# Mutating a minibinder against a thiopeptide biosynthesis protein

The target, an actinomycete thiopeptide-type bacteriocin biosynthesis domain-containing protein: MTPSWRQLNVRFDDWDTVEHTAVTHLGPALTEASHAGLIEAWFFTRKAEQLHPDGHGVAAQGAPRPCWRVRIQGPDEDTVSEALALLHAHLPRATPVIYEPEVHAFGGATGMALAHTLFHQDSHHILTYLNHLDTAPRRVQRKELAMLLCSRLFRAAGQDWYEQGDIWARIAQNRRPIHELPPETVHALHPALRRLMTVDTAQLARDPTSGLAVAADWFTAFDDAGTQLARLAHEGVLERGLRAVLAHHALFAFNRFGLSPASQTLLAHTAATLVFD

The starting binder, 63 residues long: MTREELRKEVKKLFDIMLPLFIDGDRKFTEEEKEEMFESMVDYAEENQENLVETLTALLFKMQ

The target site combines nonpolar residues, including Leu189, Leu193 and Leu266, with charged Lys143 and Glu144. The binder covers it with helices 1 and 3, while a loop reaches target Trp15 and Gly258.

Every structure and every verdict on binding here comes from computation, not measurement. Each step mutates the parent, the best design so far.

## Phe21 to Val, Asp25 to Val

What do two valines do? Predicted affinity falls sharply. In the parent, Phe21 rests against target Lys143, Thr185 and Leu266, and Asp25 forms a salt bridge with target Arg46. Valine offers neither ring nor charge, and either loss could explain why the mutant cannot be placed reliably.

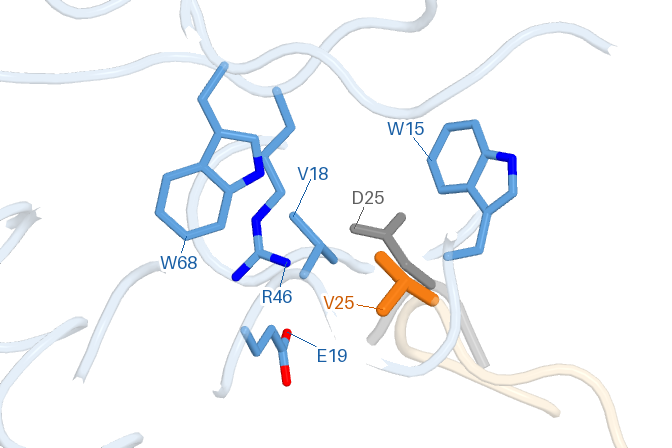
Asp25 to Val near target Trp15 and Arg46, with the old side chain gray, the new orange and target residues blue. The close-ups each come from a single predicted structure, whose polar contacts are dashed; the description keeps to bonds found in a majority of the models.

## Asp23 to Trp

Does tryptophan suit the loop? It is expected to hurt. Asp23 pairs with target Lys143 and hydrogen-bonds to Ser260 and Ser263. The mutant's placement is uncertain, perhaps because the ring crowds this spot.

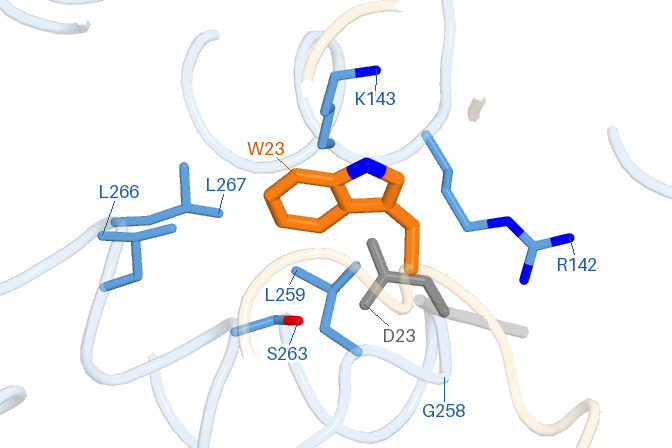
Asp23 to Trp near target Lys143 and Ser263.

## Met17 to Leu, Gln48 to Pro

How do leucine and proline fare? Predicted affinity barely moves, so the parent stays. Leu17 in helix 1 meets target Thr185 more fully than methionine, but binder Phe21 loses that contact. Neither residue at loop position 48 engages the target steadily.

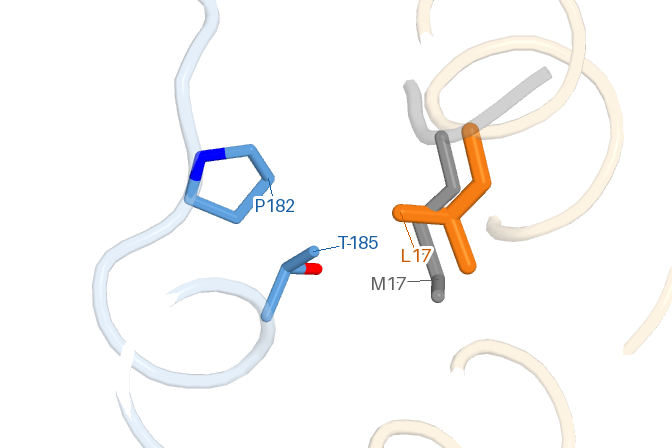
Met17 to Leu near target Pro182 and Thr185.

## Lys27 to Asn, Thr56 to Ile

What if the loop and helix 3 change together? The result is a much poorer predicted binder, with no dependable bound structure. Parent Lys27 contacts target Trp15 and Asp16, while Thr56 lies against target Ala188 and Leu189. This step cannot separate the two effects.

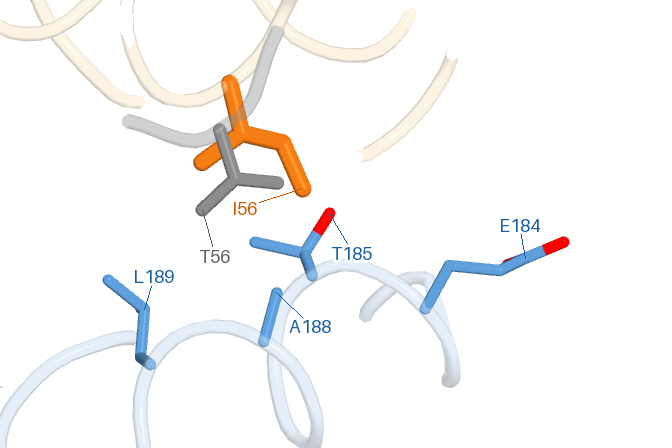
Thr56 to Ile near target Ala188 and Leu189.

## Leu20 to Phe, Thr56 to Gln

What about larger residues on both helices? They are expected to hurt badly, leaving the binder's position unresolved. Phenylalanine may crowd target Leu181, which Leu20 touches, or the long, polar glutamine may suit target Ala188 and Leu189 poorly.

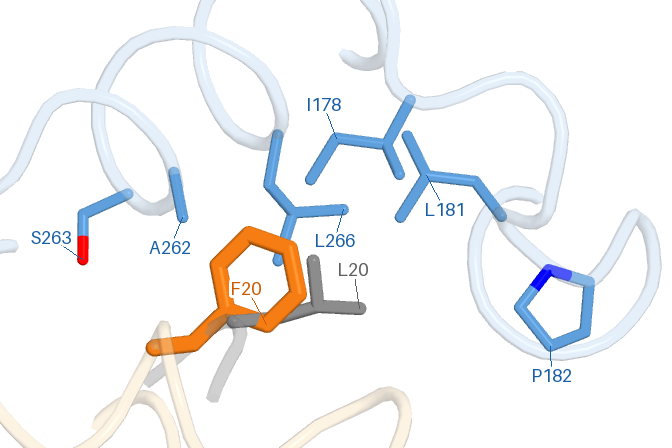
Leu20 to Phe near target Leu181 and Ser263.

## Phe60 to Leu

How does leucine compare with this helix 3 ring? Predicted affinity falls, and no clear binding arrangement emerges. Phe60 nestles among target Lys143, Glu144, Leu189 and Leu193, a space leucine probably fills less well.

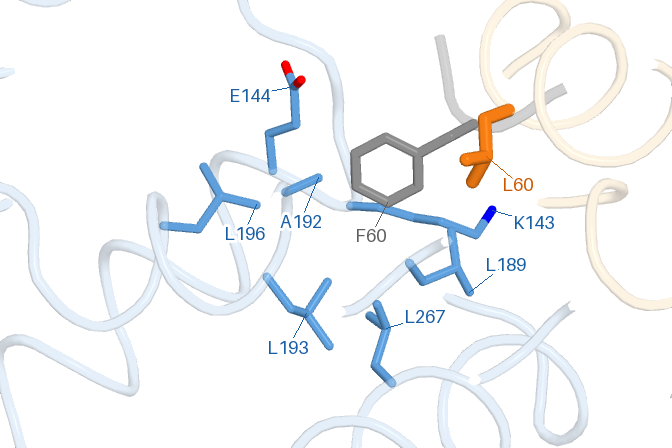
Phe60 to Leu near target Leu189 and Leu193.

## Leu20 to Val, Phe21 to Ala

What happens when two helix 1 residues shrink? Predicted binding is about level, and the parent stays. Ala21 only grazes target Lys143, but Val20 picks up a backbone hydrogen bond to it and touches target Ala262 and Leu266, possibly offsetting the missing ring.

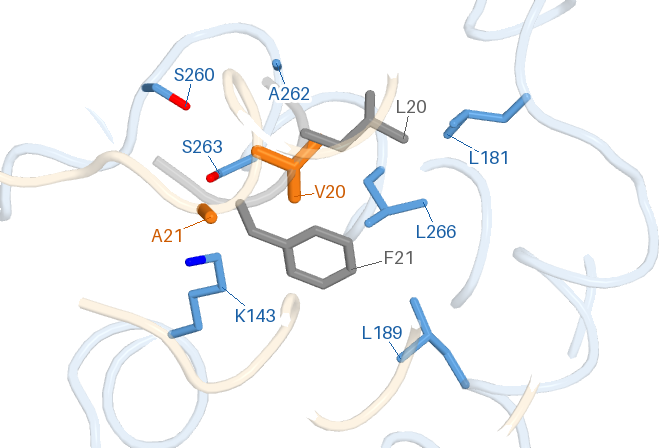
Leu20 to Val and Phe21 to Ala near target Lys143 and Leu266.

## Asp23 to Ser

Does serine suit the loop? It is expected to help, and Ser23 joins the parent. Aspartate's salt bridge and hydrogen bonds give way to contacts with target Arg142 and Leu259. Binder Phe21 reaches target Leu189, and the backbones of binder Ile22 and Met62 bond to target Ser263 and Lys143, respectively. A smaller side chain may let the binder settle closer.

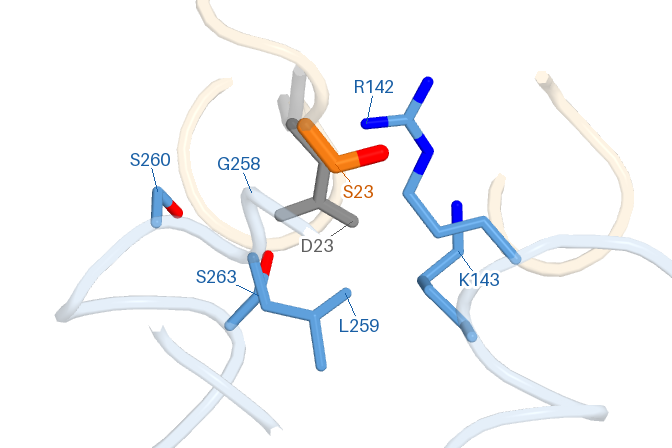
Asp23 to Ser near target Arg142, Lys143 and Leu259.

## Ala57 to Leu, Phe60 to Leu

What do two leucines in helix 3 bring? Predicted affinity hardly changes, and neither is kept. Leu60 loses the ring's contacts with target Lys143, Ala192, Leu193 and Leu196. However, Leu57 brushes target Ala192, unlike alanine, and binder Lys61 bonds to the target's Arg139 backbone. Leu57 or the parent's Ser23 may cushion the loss.

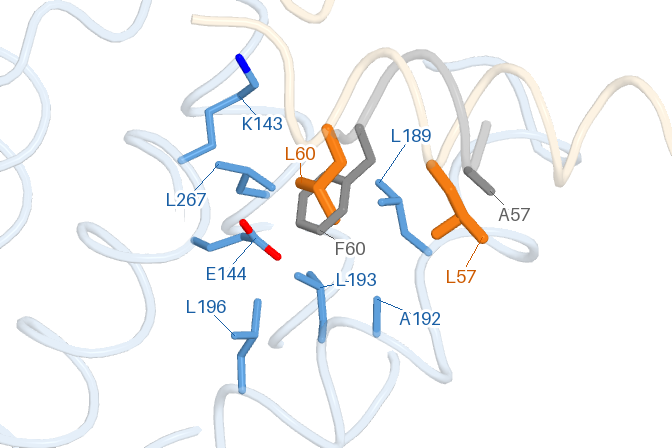
Ala57 to Leu and Phe60 to Leu near target Leu189 and Ala192.

## Ile22 to Val, Gln63 to Asp

How do a trimmed loop residue and an acidic tail fare? Predicted affinity rises, and both carry forward. Gln63 leans on target Leu133, whereas Asp63 hydrogen-bonds to target Tyr129 and forms a salt bridge with Arg142. Val22 keeps isoleucine's backbone bonds. The charge pair is a plausible cause, though neither mutation is tested alone.

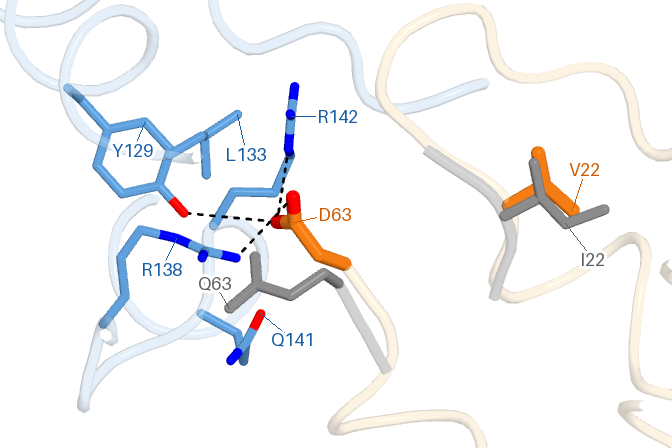
Ile22 to Val and Gln63 to Asp, with target Tyr129 and Arg142.

## Leu59 to Gly

What follows from removing this side chain? Predicted affinity drops steeply, and the complex becomes uncertain. Leu59 only skims target Lys143, so contacts do not explain this. Glycine may destabilize helix 3.

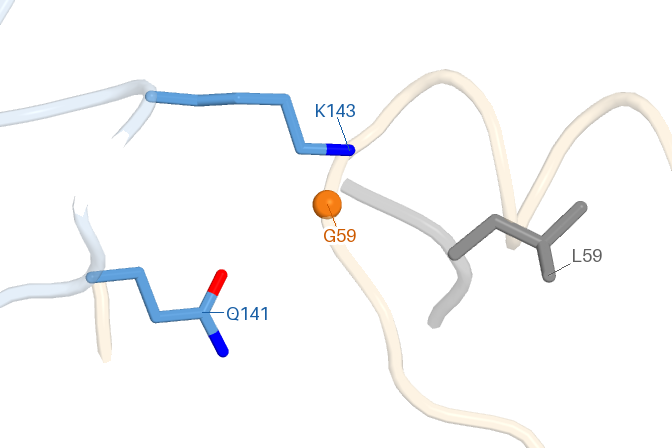
Leu59 to Gly near target Gln141 and Lys143.

## Asp25 to Gly

And glycine in the loop? It is expected to make little difference, and Asp25 stays. The salt bridge to target Arg46 disappears, as do binder Val22's backbone bonds. New contacts from binder Ser23 and Asp63 to target Arg142 may compensate.

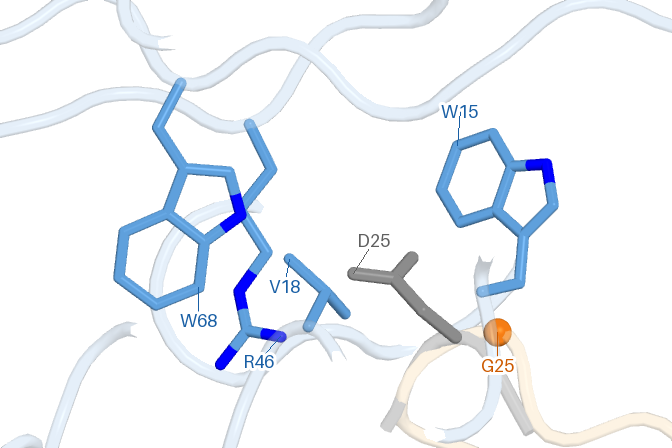
Asp25 to Gly near target Trp15 and Arg46.

## Ser23 to Glu

How does glutamate do here? It makes a far poorer predicted binder, with no trustworthy placement. Ser23 sits against target Leu259, and a longer side chain may not fit, despite the positive charges nearby.

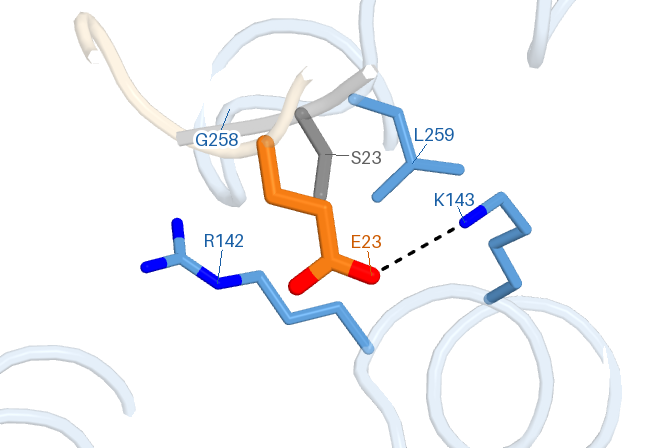
Ser23 to Glu near target Arg142, Lys143 and Leu259.

## Met17 to Asn, Thr56 to Ile

What if helix 1 gains polarity while helix 3 loses some? The pair is expected to help and enters the parent. Asn17 hydrogen-bonds to target Thr185, which methionine scarcely reaches. Ile56 keeps threonine's contacts and also meets Thr185. Either could contribute, and isoleucine's acceptance here suggests the earlier loss involved Lys27 to Asn or the different parent.

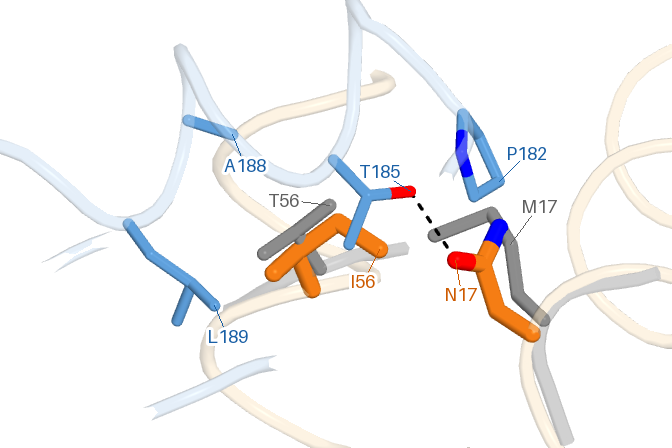
Met17 to Asn and Thr56 to Ile near target Thr185 and Leu189.

## Val52 to Asp, Phe60 to Trp

What do an acid and a larger ring do on helix 3? Predicted affinity falls heavily, so neither is kept. Asp52 puts a like charge beside target Glu184, where valine rests. Trp60 retains most of phenylalanine's contacts, but binder Phe21 and Ser23 lose hold of target Lys143. Repulsion, crowding or both may be responsible.

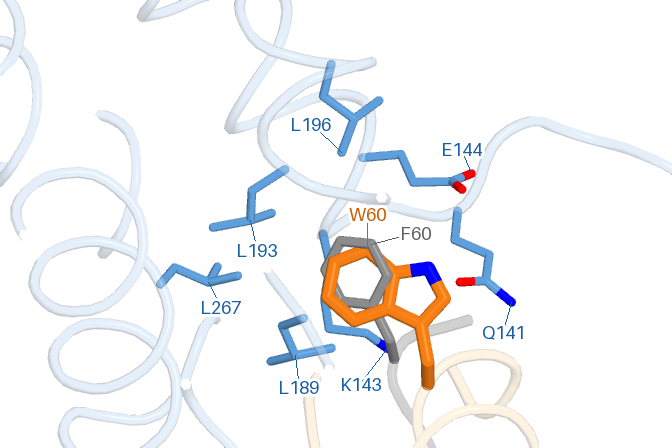
Phe60 to Trp near target Lys143, Glu144 and Leu193.

## What this target wants

The best design carries Met17 to Asn, Ile22 to Val, Asp23 to Ser, Thr56 to Ile and Gln63 to Asp, and is a far better predicted binder than the start.

Its sequence: MTREELRKEVKKLFDINLPLFVSGDRKFTEEEKEEMFESMVDYAEENQENLVETLIALLFKMD

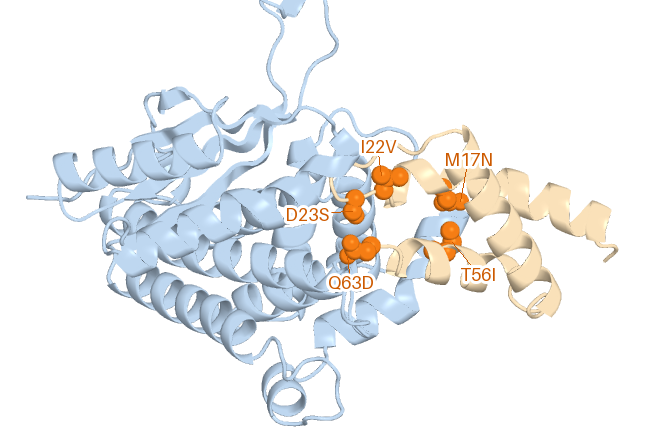
The final complex, with the target pale blue, the binder pale orange and mutated side chains as orange spheres.

The predictions favor a nonpolar center, with binder Phe21, Ile56 and Phe60 gathered around target Leu189. Around it they favor matched polar groups: Asn17 at target Thr185, and Asp63 at target Tyr129 and Arg142, although Asn17, Ile56 and Asp63 are only tested in paired mutations. In the binder's loop, small serine does best of the residues tried at position 23, while the Gly24 and Lys27 backbones bond to target Gly258 and Asp16.

They argue against long or bulky residues at binder position 23, glycine at 59 and, less certainly, an acid at 52. Shrinking Phe21 or Phe60 appears tolerable only when other contacts make up the loss.